The starting design was a nanobody directed at an arthropod glyoxalase/fosfomycin resistance/dioxygenase domain-containing protein. Residues are numbered sequentially along each chain, not by an antibody scheme.

Target sequence: MSGGLSDQEAAKCCSEPDPATRDFIMQQTMYRIKDPKASLDFYTRVLGMRLLQKLDFPEMKFSLYFMGFEESVPETGSREERARWAFSRKATIELTQ

Starting nanobody: QVQLVESGGGLVQPGRSLRLSCAASGYTEDIYIMAWYRQAPGKQRELVASITRHGTTGYADSVKGRFTISRDNGKNTVYLQMNSLKPEDTAVYYCNVPLFDYWGQGTQVTVSS

Modelled complex:
């Protein structure tokens, strides 16, 4: 199979945002990870992110690590308040083990 | 607060199917993970299936391959498709948001000849 559209064809397929969605942002994406120690080192040391929230669900056999570019992470509040704060951050990555 | 309302339970014969729904309302920004639990008489409530906002799913071994969890984030609704039902699937099925300990009132599923 040949490649995708030409550059000109691709540009013609793009439209101005609909007013209803013009202000949408990419809030979060998710990656599956194998080794959380290695991933946390990479995302913090190499990419400069912070761990915003770690959520463990042992009965469901997975853990979530929320990463983002915040200058600080709130040190107070309940588990629920911390989760709500993390969920509302912009441009975050969910690392799912 | 979040309210969870289950529906779709009933009495069915072994080998048949049911589809459960759980509709969430209220402060739905709290809803990141949704799960189905079940409780048979005299037994502890057990996890059946779970799904994250991004569609990562988990299943109890006893239902894997027979049950499918899915969600419609636009409607804040989670579904449990239950195929090849067995008498041991008889239980009250509860919808749950684990992070905030929100529970529905439950819907009865009875699988009997």
């Amino acid at each position: 199979m040949s490649g995708g559209l030409s550059d000109q064809e691709a540009a013609k397929c793009c439209s101005e945002p609909d007013p209803a969605t013009r202000d949408f942002i990419m809030q979060q994406t998710m990656y599956r990870i194998k080794d959380p120690k290695a991933s946390l080192d990479f995302y913090t040391r190499v990419l400069g992110m912070r761990l915003l929230q770690k959520l463990d669900f042992p009965e469901m056999k997975f853990s979530l690590y929320f990463m983002g570019f915040e200058e600080s992470v709130p040190e107070t509040g309940s588990r629920e308040e911390r989760a709500r704060w993390a969920f509302s951050r912009k441009a975050t990555i969910e690392l799912t083990q | 607060q979040v309210q969870l309302v289950e529906s779709g339970g009933g009495l069915v014969q072994p080998g048949r199917s049911l589809r459960l729904s759980c509709a969430a309302s209220g402060y739905t920004e709290d809803i990141y993970i949704m799960a189905w639990y079940r409780q048979a008489p005299g037994k502890q409530r057990e996890l059946v299936a779970s799904i994250t906002r991004h569609g990562t799913t988990g299943y109890a071994d006893s239902v894997k391959g027979r049950f499918t969890i899915s969600r419609d984030n636009g409607k804040n609704t989670v579904y449990l498709q239950m195929n090849s039902l067995k008498p041991e699937d008889t239980a009250v099925y509860y919808c749950n948001v684990p992070l905030f300990d929100y529970w529905g009132q439950g819907t009865q599923v009875t699988v009997s000849s």

All structures and outcomes here were computed, so the effects on binding are plausible estimates rather than measurements.

In CDR1, the binder's D30 formed a salt bridge with the target's R84, while Y32 hydrogen-bonded to the target's Q28 and E94 and lay against L64, F66 and F87. CDR2 covered target strand residues, including Q28 to M30, F62 and T96. CDR3 reached a target helix at E80, A83, R84 and F87, and the framework met a target loop at E59 and M60.

## Round 1: position 50

The first change was S to G at position 50 in CDR2, where the serine had rested on the target's M60. It came out ahead in the prediction and was kept. The glycine only grazed M60, and the binder's T56 gained contact with the target's F62, although a few other contacts lapsed. Removing the side chain may have relieved crowding.

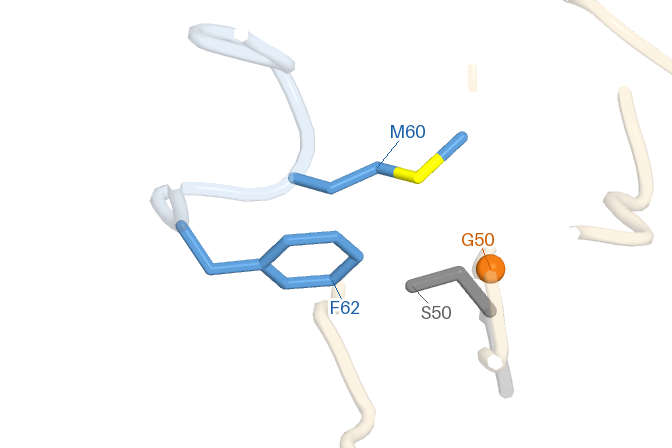
S to G at position 50 near the target's M60 and F62, with the old side chain gray, the new one orange and target residues blue. Only one of the repeated predictions is pictured each time, with dashes for its possible hydrogen bonds; some don't hold up in repeat predictions, and the text doesn't count them.

## Round 2: positions 50 and 59

Two CDR2 changes came together, G to K at position 50 and Y to F at position 59. The old residues had brushed the target's M60 and K61, respectively. The pair was predicted to be strongly deleterious. No reliable binding arrangement emerged, so the cause was uncertain, though a long, charged lysine may have been hard to accommodate.

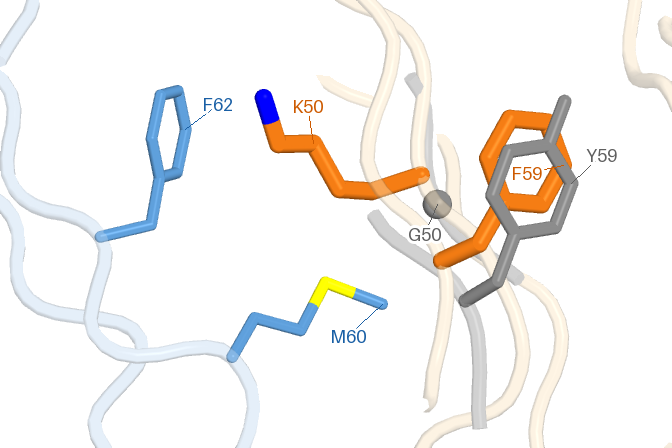
G to K at position 50 and Y to F at position 59, with the target's M60 and F62.

## Round 3: position 27

In CDR1, Y to D at position 27 replaced a ring that skimmed the target's R84. The change was predicted to be neutral and was not kept. The aspartate made no lasting target contact, suggesting that this position contributed little.

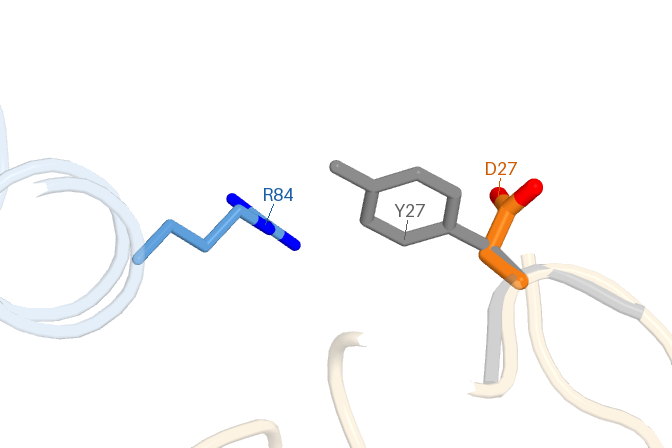
Y to D at position 27 beside the target's R84.

## Round 4: positions 56 and 100

T to D at position 56 accompanied F to K at position 100 in CDR3. The threonine had touched the target's F62 and T96, and the phenylalanine its E80, R84 and F87. This variant came out behind the best design so far in the prediction. Both new residues formed salt bridges, D56 with the target's R32 and K100 with its E80. However, D56 also approached the target's like-charged E94, and packing on F62, R84 and F87 was lost at these positions, which may have outweighed the new bridges.

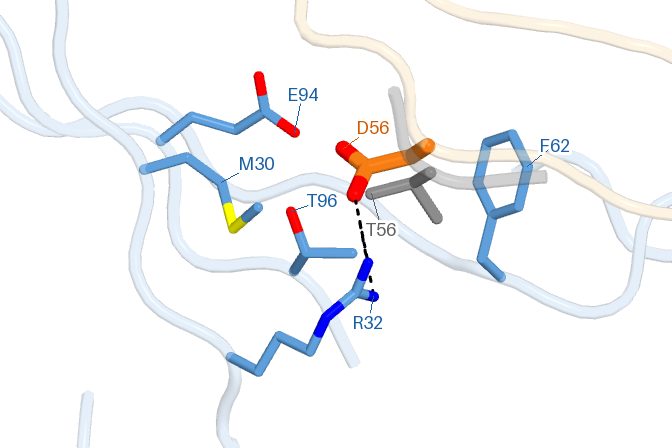
T to D at position 56 among the target's M30, R32, F62, E94 and T96.

## Round 5: positions 30, 32, 56 and 99

This round combined D to E at position 30, Y to F at position 32, T to L at position 56 and L to V at position 99. On the target, the aspartate had paired with R84, the tyrosine had hydrogen-bonded to Q28 and E94, the threonine had touched F62 and T96, and the leucine had met L55, F57 and F87.

The set was predicted to be deleterious. The binder's E30 and L56 preserved the old contacts, but F32, lacking a hydroxyl, lost both hydrogen bonds, and the shorter V99 reached only the target's L55. Either loss could have mattered.

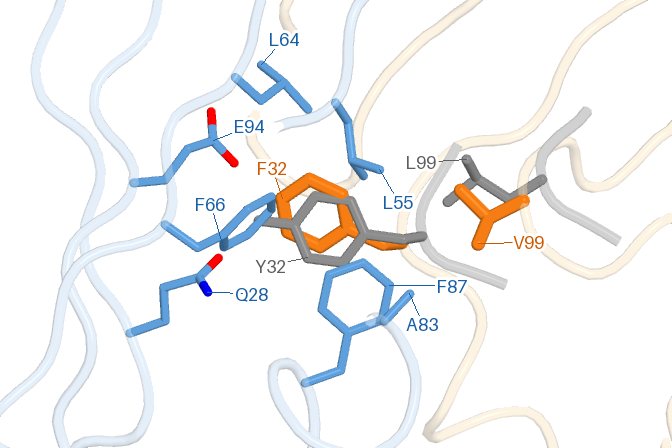
Y to F at position 32 and L to V at position 99, with the target's Q28, L55, F87, E94 and nearby residues.

## Round 6: position 99

L to I at position 99 altered a side chain lying against the target's L55, F57 and F87. The prediction was essentially unchanged, and leucine stayed. Isoleucine reached the same residues, so this hydrophobic patch seemed to tolerate different branching at equal size.

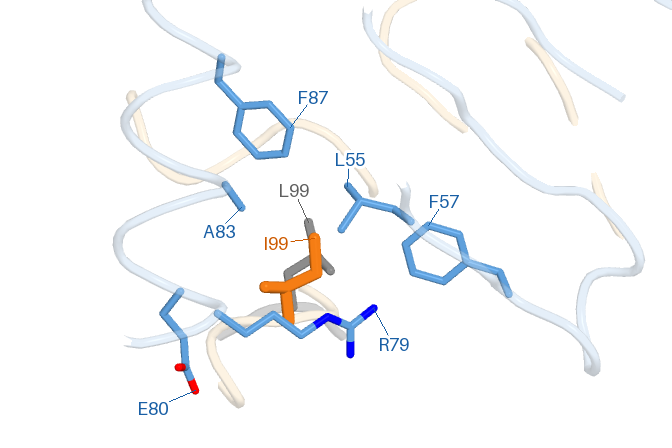
L to I at position 99 near the target's L55, F57 and F87.

## Round 7: position 32

Y to K at position 32 replaced the ring that contacted the target's L64, F66 and F87 and hydrogen-bonded to Q28 and E94. The lysine variant came out behind in the prediction. It hydrogen-bonded to the target's Q27 and touched F87, but formed no salt bridge with E94. A flexible, charged chain was probably a poor substitute in this partly aromatic site.

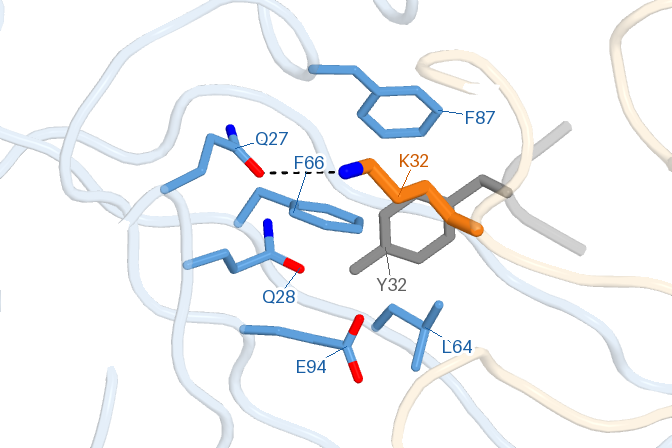
Y to K at position 32 among the target's Q27, Q28, L64, F66, F87 and E94.

## Round 8: positions 33 and 100

I to L at position 33 was paired with F to L at position 100. The isoleucine had rested on the target's F57 and M60, and the phenylalanine on its E80, R84 and F87. Together they were predicted to be deleterious. The binder's L33 retained its partners, whereas L100 touched only E80. Poorer coverage of the target helix was a plausible, though unisolated, cause.

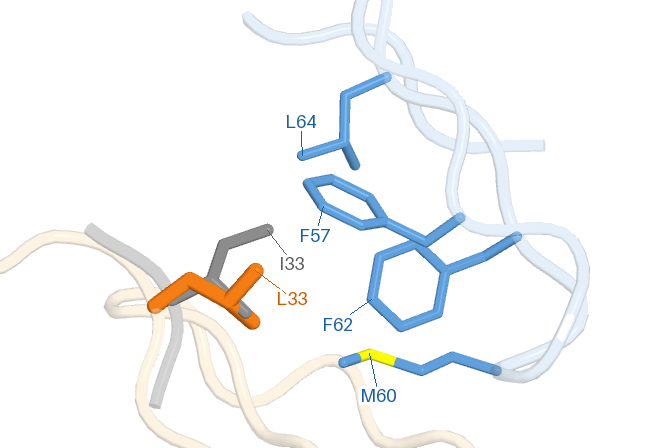
I to L at position 33 with the target's F57, M60, F62 and L64.

## Round 9: positions 28, 50, 56 and 98

The changes were T to I at position 28, G to S at position 50, T to I at position 56 and P to R at position 98. The binder's T28 had no stable partner, G50 grazed the target's M60, T56 touched its F62 and T96, and P98 brushed its F57 and M60.

The combination came out behind in the prediction. Yet I56 added contacts with the target's M30 and R32, and R98 formed a salt bridge with its E59. Restoring serine undid the gain of round 1 perhaps, and the binder's I33 and Y37 lost contacts with the target loop, but no single cause could be assigned.

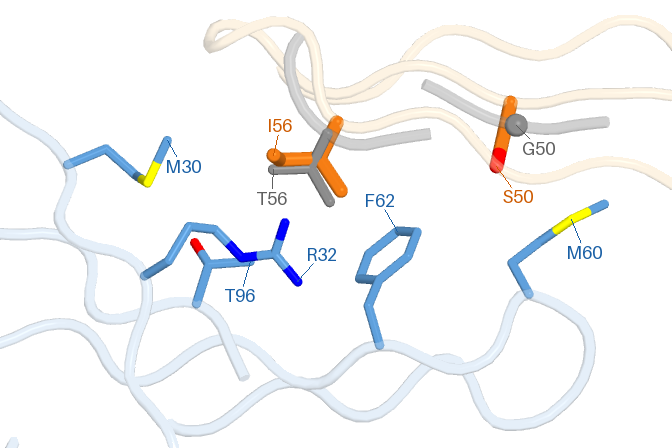
T to I at position 56 and G to S at position 50, with the target's M30, R32, M60, F62 and T96.

## Round 10: position 50

G to L at position 50 put a hydrophobic side chain where glycine had scarcely met the target's M60. This was predicted to be deleterious. The leucine packed against the target's F57, M60 and F62, but the binder's I33, Y37 and L47 lost contacts with M60 or E59. Its bulk probably disturbed the seating of that target loop.

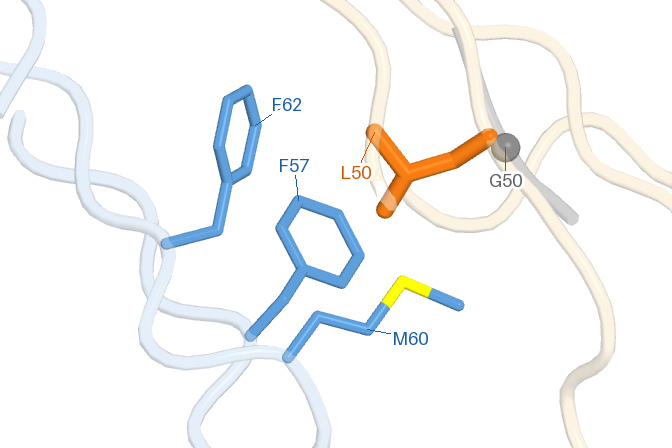
G to L at position 50 near the target's F57, M60 and F62.

## Round 11: positions 27, 32, 53 and 102

Y to D at position 27 and Y to G at position 32 were joined by R to S at position 53 and Y to K at position 102. The binder's Y32 had been engaged with the target's Q28, E94 and neighboring hydrophobic residues, whereas Y27 and Y102 only skimmed the target's R84, and R53 its Q27.

In the prediction, the variant came out behind. The binder's D27 gained a salt bridge with R84, but G32 and K102 had no consistent contacts, and S53 only grazed the target's E94. Given round 7, losing Y32 was the likeliest cost.

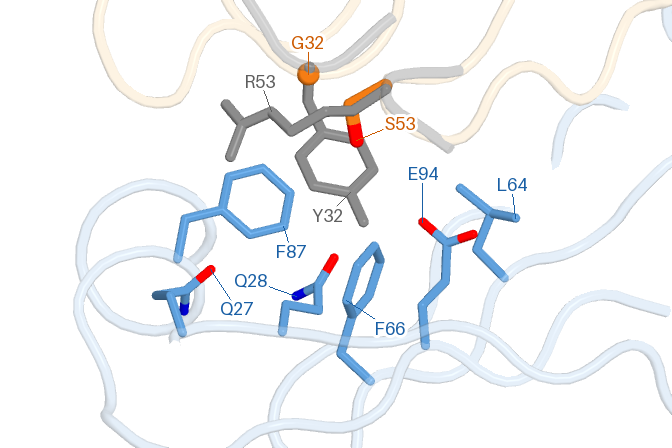
Y to G at position 32 and R to S at position 53, with the target's Q27, Q28, F87, E94 and nearby residues.

## Round 12: positions 29, 54, 98 and 100

This round brought E to Y at position 29, H to F at position 54, P to E at position 98 and F to M at position 100. On the target, the glutamate had brushed F87, and the proline F57 and M60. The histidine had covered Q28 to M30, hydrogen-bonding to Q28, and the phenylalanine had lain on E80, R84 and F87.

The set was predicted to be beneficial, and all four changes were carried forward. The binder's Y29 now packed on the target's Q27 and S88, E98 sat more firmly on F57 and M60, and M100 added A83 to its helix contacts. F54 kept the strand packing without the hydrogen bond. Broader packing may have explained the gain, even though the binder's Y37 lost its hydrogen bond to the target's E59.

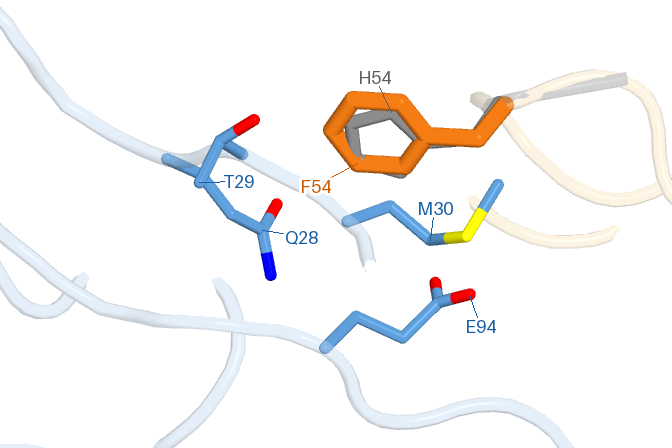
H to F at position 54 over the target's Q28, T29, M30 and E94.

## Round 13: positions 29, 30, 50 and 54

Y to L at position 29, D to W at position 30, G to Y at position 50 and F to Y at position 54 were made together. The old residues had met, in order, the target's Q27 and S88, R84, M60 (lightly), and Q28 to M30.

The variant came out far behind in the prediction. Although the binder's Y54 gained hydrogen bonds to the target's Q28, L29 lost steady contact, W30 could not form the R84 salt bridge, and Y50 pressed on M60 and F62. Any of these last three could have contributed.

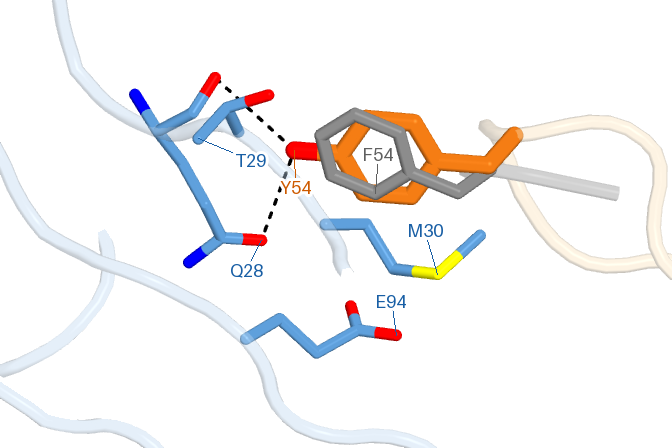
F to Y at position 54 with the target's Q28, T29, M30 and E94.

## Round 14: positions 32 and 54

Y to T at position 32 and F to I at position 54 replaced two rings, one contacting the target's Q28, F66, F87 and E94, the other its Q28 to M30. The predicted effect was severely deleterious. The complex could not be modelled with confidence, perhaps because smaller, branched side chains could not cover these surfaces.

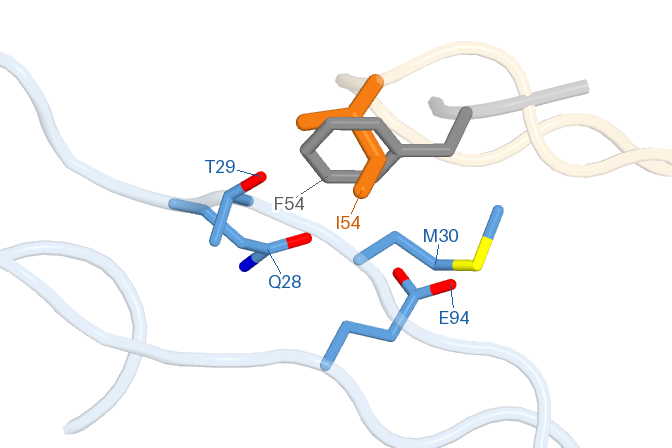
F to I at position 54 with the target's Q28, T29, M30 and E94.

## Round 15: positions 30 and 53

D to E at position 30 was combined with R to F at position 53. The aspartate had packed and paired with the target's R84, and the arginine had grazed its Q27, Q28 and F87. The pair came out behind in the prediction. The binder's E30 kept the salt bridge without the packing, F53 found no stable partner, and Y27 and Y29 each lost a contact. CDR1 may have sat less snugly.

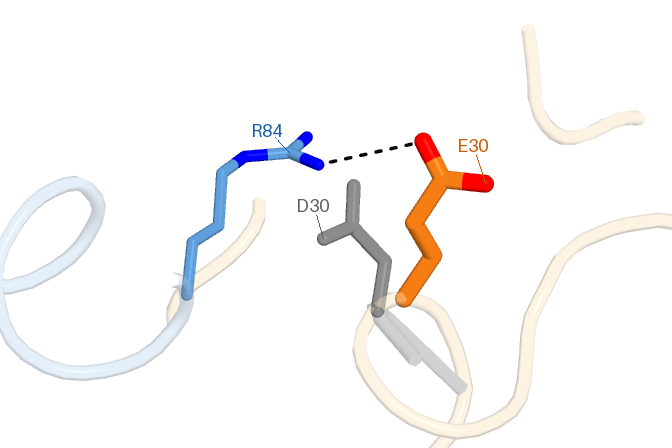
D to E at position 30 beside the target's R84.

## Round 16: positions 27 and 59

Y to D at position 27 returned, with Y to R at position 59. By then the first tyrosine rested on the target's R84, and the second brushed its E59. The pair was predicted to be beneficial and was retained. The binder's D27 had no lasting contact and R59 only grazed E59, so direct contacts did not explain the gain. It may have been indirect: the binder's R53 now hydrogen-bonded to the target's Q27 and Q28, and Y29 reached F87, although some packing elsewhere lapsed.

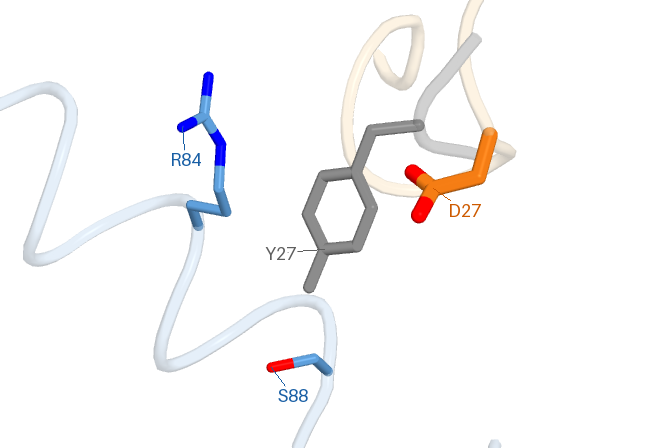
Y to D at position 27 near the target's R84 and S88.

## Round 17: position 29

Y to D at position 29 removed a ring lying on the target's Q27, F87 and S88. This came out far behind the best design so far in the prediction. The aspartate had no steady partner, and the binder's R53 lost both hydrogen bonds. The ring probably supplied packing while helping to hold R53 in place.

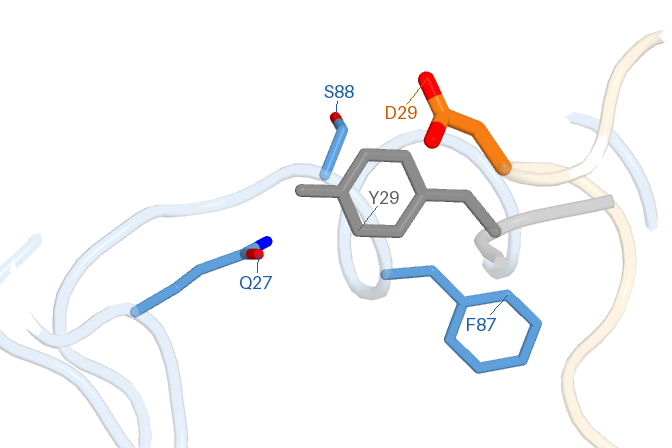
Y to D at position 29 with the target's Q27, F87 and S88.

## Round 18: position 33

I to P at position 33 altered a residue touching the target's F57 and L64. The change was predicted to be deleterious. Proline met L55 and L64 instead, and despite some new contacts elsewhere, the binder's Y29 lost its packing. The constrained backbone may have shifted CDR1.

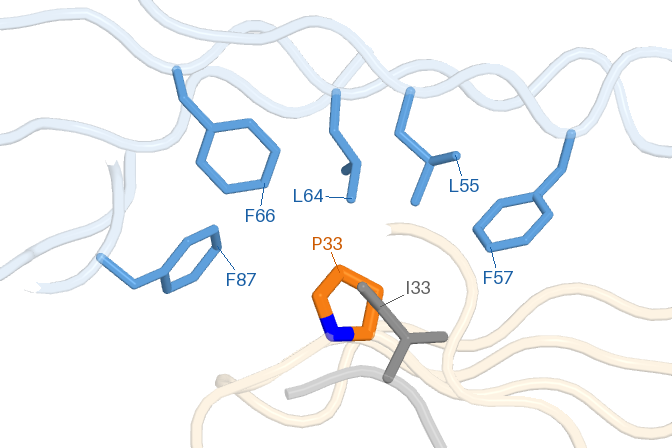
I to P at position 33 among the target's L55, F57, L64, F66 and F87.

## What the predictions favored

The best design overall came from round 16 and carried the changes of rounds 1, 12 and 16. It came out far ahead of the start in the prediction, with an interface modelled at moderate confidence.

Final nanobody: QVQLVESGGGLVQPGRSLRLSCAASGDTYDIYIMAWYRQAPGKQRELVAGITRFGTTGRADSVKGRFTISRDNGKNTVYLQMNSLKPEDTAVYYCNVELMDYWGQGTQVTVSS

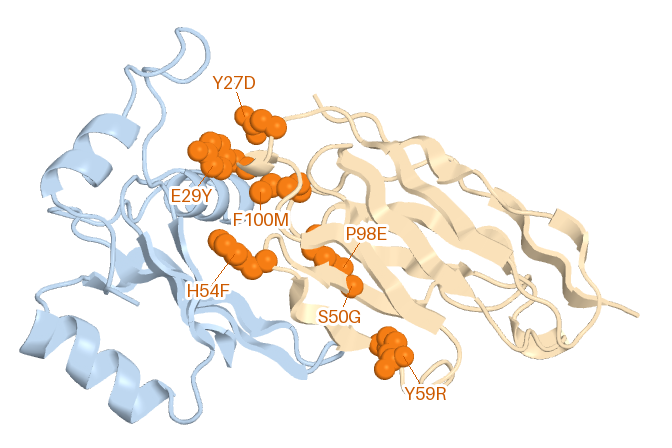
The final complex, with the target pale blue, the binder pale orange and side chains that differ from the start as orange spheres.

The predictions favored tyrosine at binder position 32, joining hydrogen bonds to the target's Q28 and E94 with packing on F66 and F87, and another at position 29 against the target's Q27, F87 and S88. Position 50 was best left without a side chain. Hydrophobic residues suited the target patch around L55, F57 and L64, with isoleucine at binder position 33 and leucine or isoleucine at 99.

Other preferences rested on combined changes and were less certain: aspartate at binder position 30 for the target's R84, arginine at 53 for Q27 and Q28, a ring at 54 over Q28 to M30, and methionine or phenylalanine at 100 along the helix. The predictions argued against bulk at binder position 50, proline at 33, losing the tyrosines at 29 or 32, and trading established packing for new salt bridges.